User: The target is an antibiotic biosynthesis monooxygenase from Aquisalinus: MSFAVLYQWKVDPDRIADFRLAWRELTKGFIEECGGMGSRLHHTKDGWWAAYARWPDEESRDKARLSEAYVDASTVMKEVVLERRPEITMIITDDLLTQTHHGVE
The starting design is an 83-residue minibinder: SKKERREKIRKFLKDWAEAAKKKGVKTVEEGRALLEELLKKSKKLSAEEKDLTLRLYDVNMDPSNPRNKGLSIAEMAERNYGD

Predicted starting complex, target first:
């Protein structure tokens, strides 16, 4: 069963571009080096930022915290993130999300 | 390889966690000082690996991270570096 996590941050409004760049680089590193299955970043109506991330299992996600991608991005994130909510861990029971830019012919 | 480096650093931090438990470390700051002492003595880690180890400590042992809320130093270490 696929594992998912919801992350939520309150970000310095003057540093949003830095946050988004760090988040993108982190997510690329997770996919390339750590078995990450992708993520989506959202800006919420209450002014927070949220990311939905997929992993093959919790162990893969936990081990990713020892990656160089994680430490590099986290250094930037410590500068720009003002507050974090507790993570929400989830099991994907039904998956009806569509993919963007299917190359089906 | 990056995977081999990660495992070397994880093992070092596990050894740090055991030393911290024996010494009765109570705060993140005390734990960091102990880690610095152990890294100074290490001949197995390069200077770059020592820097990465400290940066990993600072990120993962951050008590303001909700993941660490209410956890002791030993509990944080087990969660972050345990098997």
């Amino acid at each position: 069963m696929s594992f998912a996590v919801l992350y939520q941050w309150k970000v310095d409004p003057d540093r949003i571009a830095d946050f988004r760049l760090a988040w993108r680089e982190l997510t690329k590193g997770f996919i390339e080096e750590c078995g990450g299955m992708g993520s989506r970043l959202h800006h919420t109506k209450d002014g927070w930022w949220a990311a939905y991330a997929r992993w093959p299992d919790e162990e893969s996600r936990d081990k990713a915290r020892l990656s160089e991608a994680y430490v590099d991005a986290s250094t930037v994130m410590k500068e720009v993130v003002l507050e974090r909510r507790p993570e929400i861990t989830m099991i994907i029971t039904d998956d009806l999300l569509t993919q963007t830019h299917h190359g089906v012919e | 390889s990056k995977k081999e480096r990660r495992e070397k650093i994880r093992k070092f931090l596990k050894d740090w966690a055991e030393a911290a438990k024996k010494k009765g470390v109570k705060t993140v700051e005390e734990g960091r000082a102990l880690l610095e002492e152990l890294l100074k003595k290490s001949k197995k880690l390069s200077a770059e690996e020592k820097d990465l180890t400290l940066r990993l400590y600072d990120v993962n042992m951050d008590p303001s991270n909700p993941r660490n809320k209410g956890l002791s130093i030993a509990e944080m270490a087990e969660r972050n570096y345990g098997d």
Where do they meet?

Model: Mainly along a helical stretch of the target, where Leu66, Tyr70 and Val71 offer nonpolar surface among the charged Arg65, Glu68 and Asp72. Every structure and outcome here is computed, and none is measured.

User: What does R6Y/S64F do?

Model: It scores far below the starting design, our first template. Binder Arg6, in helix 1, lies against target Leu66 and Ser67, while the loop residue Ser64 has no regular partner. The candidate cannot be placed reliably, and this pairing doesn't separate the edits' effects.

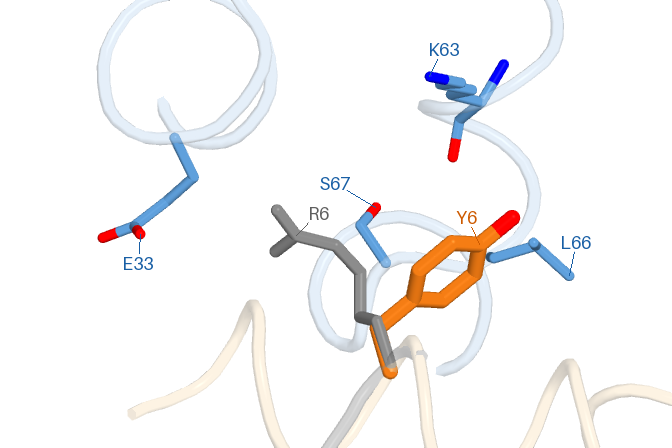
R6Y overlaid on the earlier pose near target Glu33, Leu66 and Ser67, with the old side chain gray, the new one orange and target residues blue. Each close-up shows one of several predicted models, with close polar atoms joined by dashes; some don't hold up in repeat predictions, and the text doesn't count them.

User: And N80W, in helix 4?

Model: Predicted affinity is much lower. Binder Asn80 only grazes target Arg65, and with tryptophan the binding arrangement becomes uncertain. The large ring may be hard to accommodate.

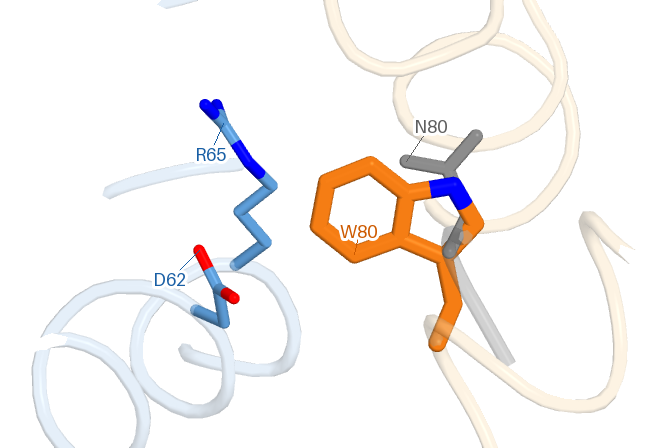
N80W with target Asp62 and Arg65.

User: What about R6Y alone?

Model: This too falls far below the template, with no dependable placement. Replacing the arginine beside target Leu66 and Ser67 is enough for a large loss without S64F.

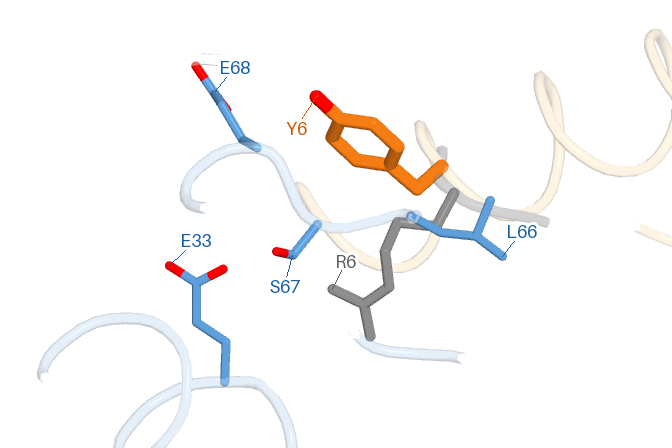
R6Y with target Glu33, Leu66, Ser67 and Glu68.

User: How does L56I fare, in helix 3?

Model: It scores above the template and replaces it. Both side chains meet target Leu66 and Val71, but Val71 now touches binder Val59 instead of Leu52. Isoleucine branches closer to the backbone, which may suit this nonpolar patch.

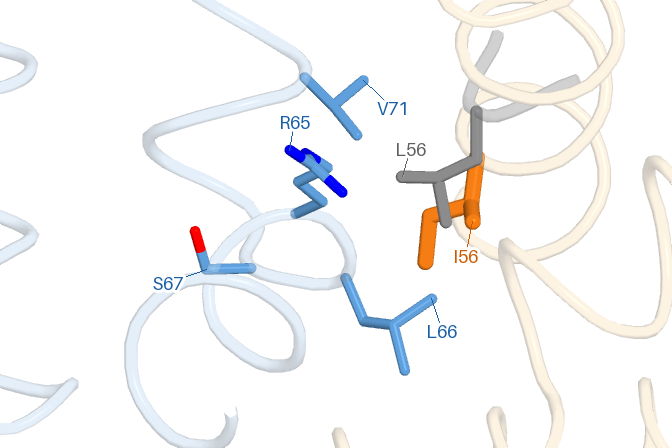
L56I with target Arg65, Leu66, Ser67 and Val71.

User: What happens with Y81F?

Model: Predicted affinity is higher, so the edit joins L56I in the template. Either ring rests against target Leu66 from helix 4. The contacts don't explain the gain, though shedding a hydroxyl plausibly helps beside a hydrophobic residue.

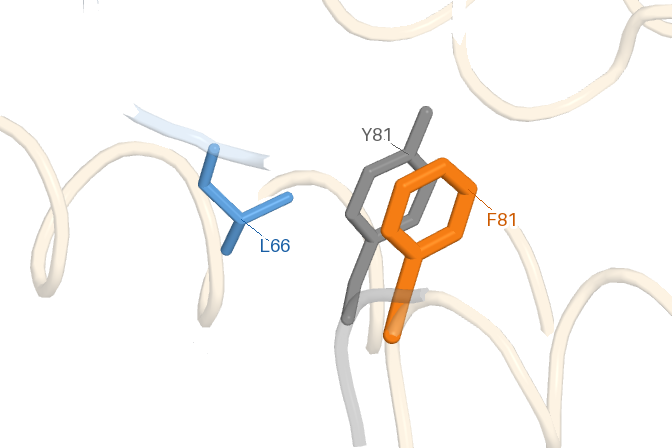
Y81F with target Leu66.

User: And R6Y on this template?

Model: The candidate scores below it. Binder Arg6 here hydrogen-bonds to the backbone of target Glu33 and touches Leu66 and Ser67. Tyrosine keeps Ser67 and hydrogen-bonds to Glu33 and the Glu68 backbone, but gives up Leu66, while binder Lys2 stops packing against Glu33. The new bonds apparently don't compensate.

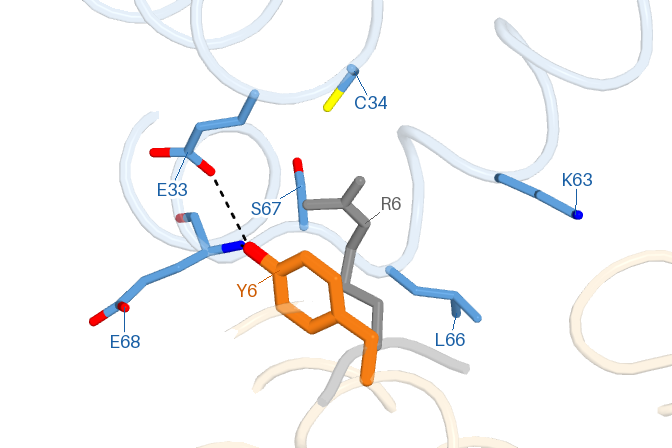
R6Y with target Glu33, Leu66, Ser67 and Glu68.

User: How about N80W here?

Model: Predicted affinity is lower. Binder Asn80 just brushes target Leu66, whereas tryptophan lies against target Asp62 and Arg65. Binder Asn60 gains a hydrogen bond to that arginine, but binder Arg67 loses its packing there and nears the like-charged target Arg61, which may offset the added contact.

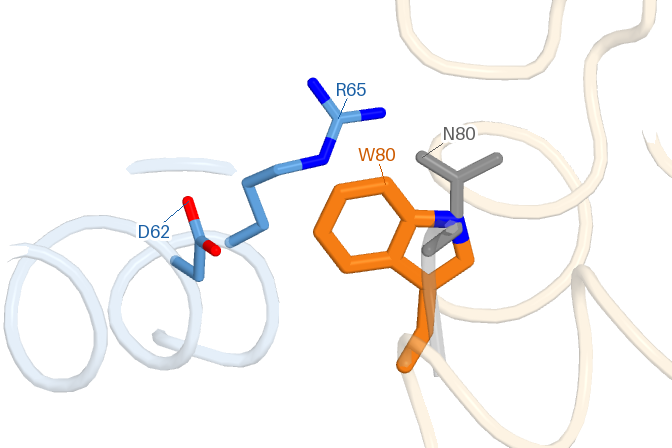
N80W beside target Asp62 and Arg65.

User: And R6Y/N80W together?

Model: The pair lands far below the template. Binder Tyr6 keeps only target Leu66, and Trp80 again meets target Asp62 and Arg65. Binder Arg67 gains a salt bridge to target Asp62, but binder Asp62 loses its own to target Lys78. Like charges also approach, binder Glu48 to target Glu68 and binder Arg67 to target Arg61, probably adding to the cost.

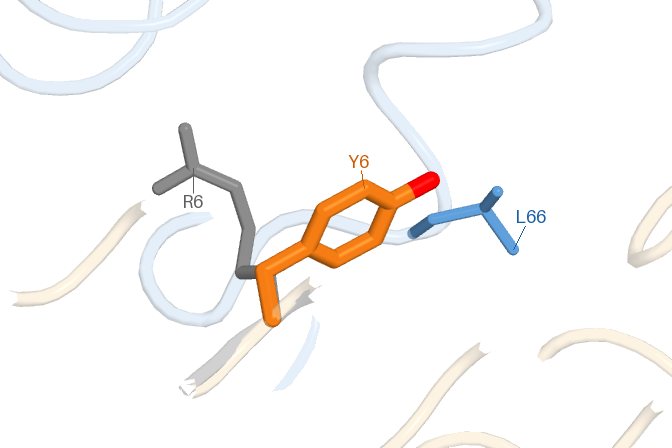
R6Y beside target Leu66, with the old binder overlaid on the new pose.

User: What does M76W do?

Model: It lowers predicted affinity. Binder Met76, in helix 4, has no consistent target partner, and tryptophan only skims target Arg65. The contacts offer no clear reason for the loss.

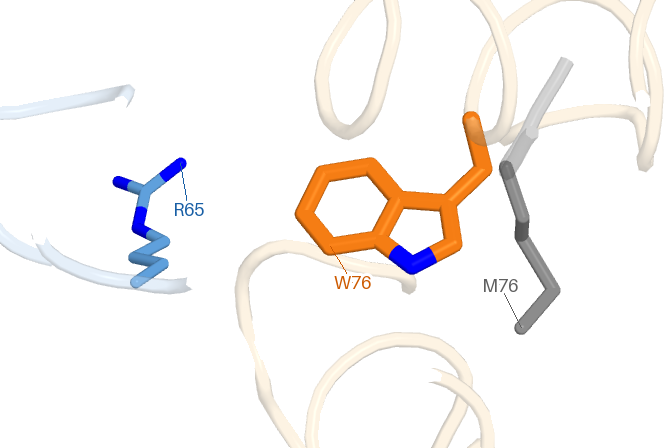
M76W with target Arg65.

User: And I56L?

Model: The reversal scores below the template. Leucine meets the same target Leu66 and Val71, and binder Pro66 even adds contact with target Arg85 and Pro86. Both directions of the swap favor isoleucine, presumably for its shape.

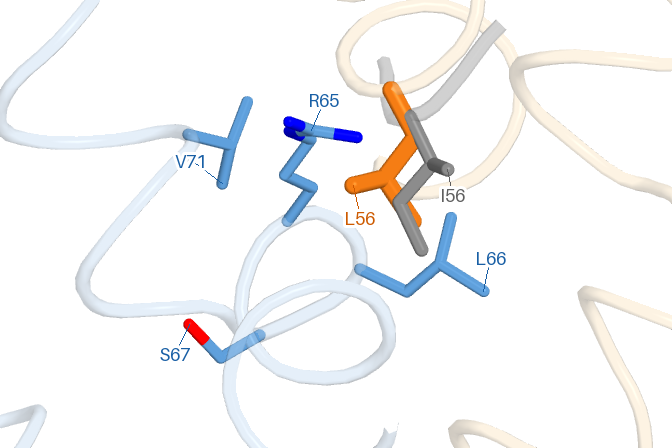
I56L with target Arg65, Leu66, Ser67 and Val71.

User: What about K2H, in helix 1?

Model: Predicted affinity is essentially unchanged, and the template keeps Lys2. Histidine still leans on target Glu33 but lacks lysine's salt bridge, suggesting that this charge pair contributes little.

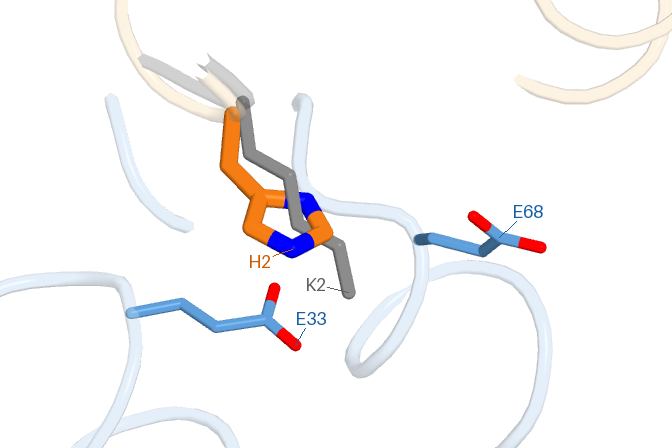
K2H with target Glu33 and Glu68.

User: How does R55N do?

Model: It scores below the template. From helix 3, binder Arg55 lies along target Val71 and forms a salt bridge with Asp72. Short, neutral asparagine loses the bridge and hardly reaches Val71, which also loses contact with binder Val59. Length and charge both seem useful.

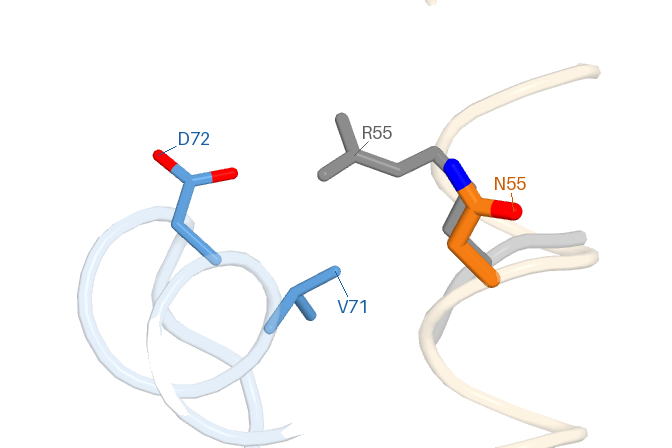
R55N with target Val71 and Asp72.

User: And R55Y?

Model: Here predicted affinity is far lower, and no trustworthy complex emerges. Tyrosine cannot replace the salt bridge to target Asp72, and its rigid ring may fit poorly where arginine bends along Val71.

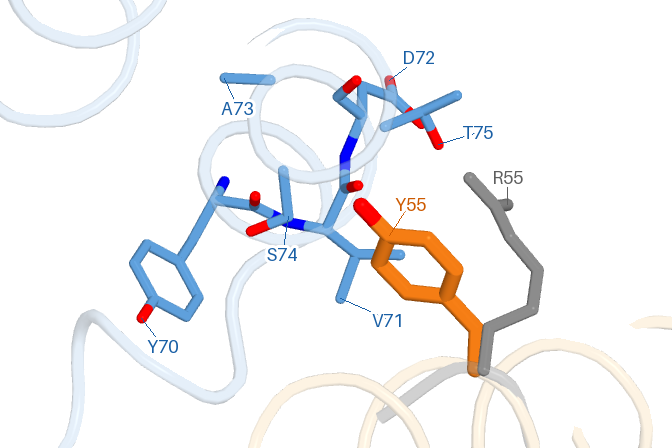
R55Y overlaid on the earlier pose near target Tyr70, Val71, Asp72 and Ser74.

User: What comes of R6G/F81Q?

Model: The candidate scores far below the template. Binder Gly6 loses arginine's hold on target Glu33, Leu66 and Ser67, while Gln81 leaves Leu66 and only grazes target Lys63. The binder shifts, and although its Asn80 now meets Leu66, that seems a poor substitute. Neither edit can be blamed alone.

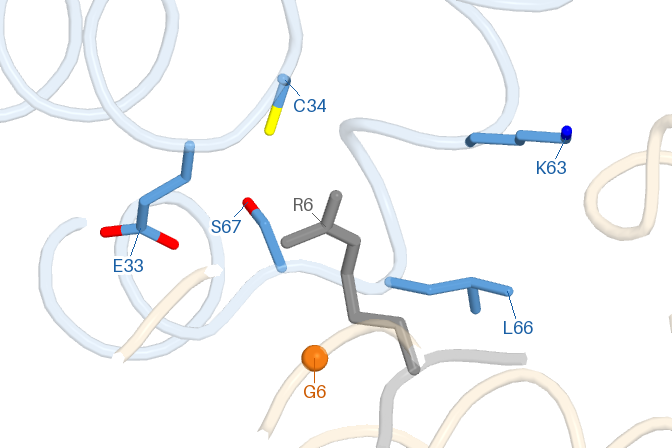
R6G with target Glu33, Lys63, Leu66 and Ser67.

User: How about N65E, in the loop after helix 3?

Model: Predicted affinity is higher, making this the new template. Binder Asn65 makes only glancing contact with target Tyr70 and Arg84. Glutamate forms a salt bridge with Arg84, the likely source of the gain.

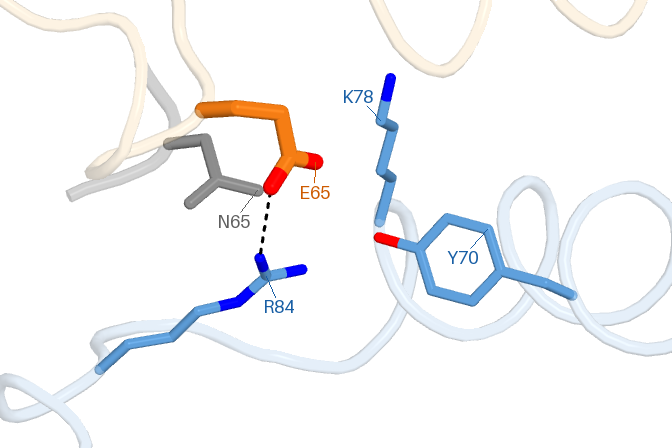
N65E with target Tyr70, Lys78 and Arg84.

User: And E65D/R67W?

Model: It scores above the template, and both edits are kept. Binder Asp65 retains the bridge to target Arg84 and adds another to target Arg65. Binder Arg67 sits against that same Arg65, positive beside positive, whereas Trp67 removes the repulsion and spreads over target Arg61, Asp62 and Arg65. Binder Asn60 also gains a hydrogen bond to target Arg65. Either edit, or both, could account for the improvement.

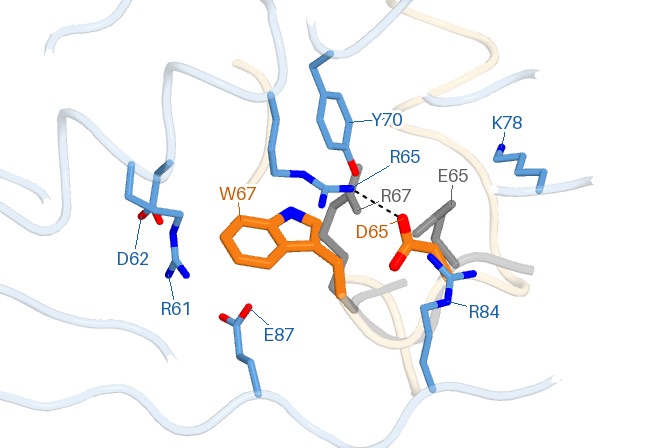
E65D/R67W with target Arg61, Asp62, Arg65 and Arg84.

User: Which design is best overall?

Model: That candidate, which is L56I/N65D/R67W/Y81F relative to the start. Its predicted affinity is far higher than the starting design's, and its interface is modelled with confidence.

Its sequence is: SKKERREKIRKFLKDWAEAAKKKGVKTVEEGRALLEELLKKSKKLSAEEKDLTLRIYDVNMDPSDPWNKGLSIAEMAERNFGD

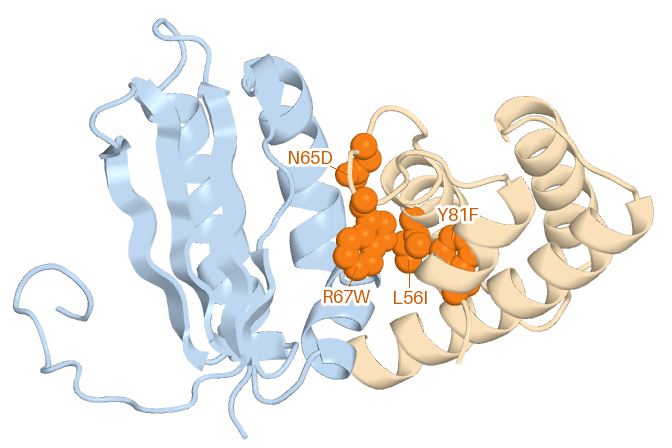
The final complex, with the target pale blue, the binder pale orange and side chains that differ from the start as orange spheres.

User: So what does this target want from a binder?

Model: The predictions favor nonpolar cover for target Leu66, Tyr70 and Val71, supplied by binder Phe81, Ile56 and Val59. They prefer isoleucine to leucine at 56, and phenylalanine to tyrosine at 81.

Around that patch, they favor binder Arg6 reaching the target's Glu33 backbone, Arg55 pairing with target Asp72, and an acid at binder position 65 facing target Arg84. Aspartate there works with tryptophan at 67, though their separate contributions are unknown. Binder Arg5, Asn60 and Asp62 engage target Glu68, Arg65 and Lys78 respectively, but are untested, while position 2 accepts lysine or histidine.

The predictions argue against tyrosine at binder positions 6 and 55, asparagine at 55, tryptophan at 76 or 80, and removing Arg6 and Phe81 together.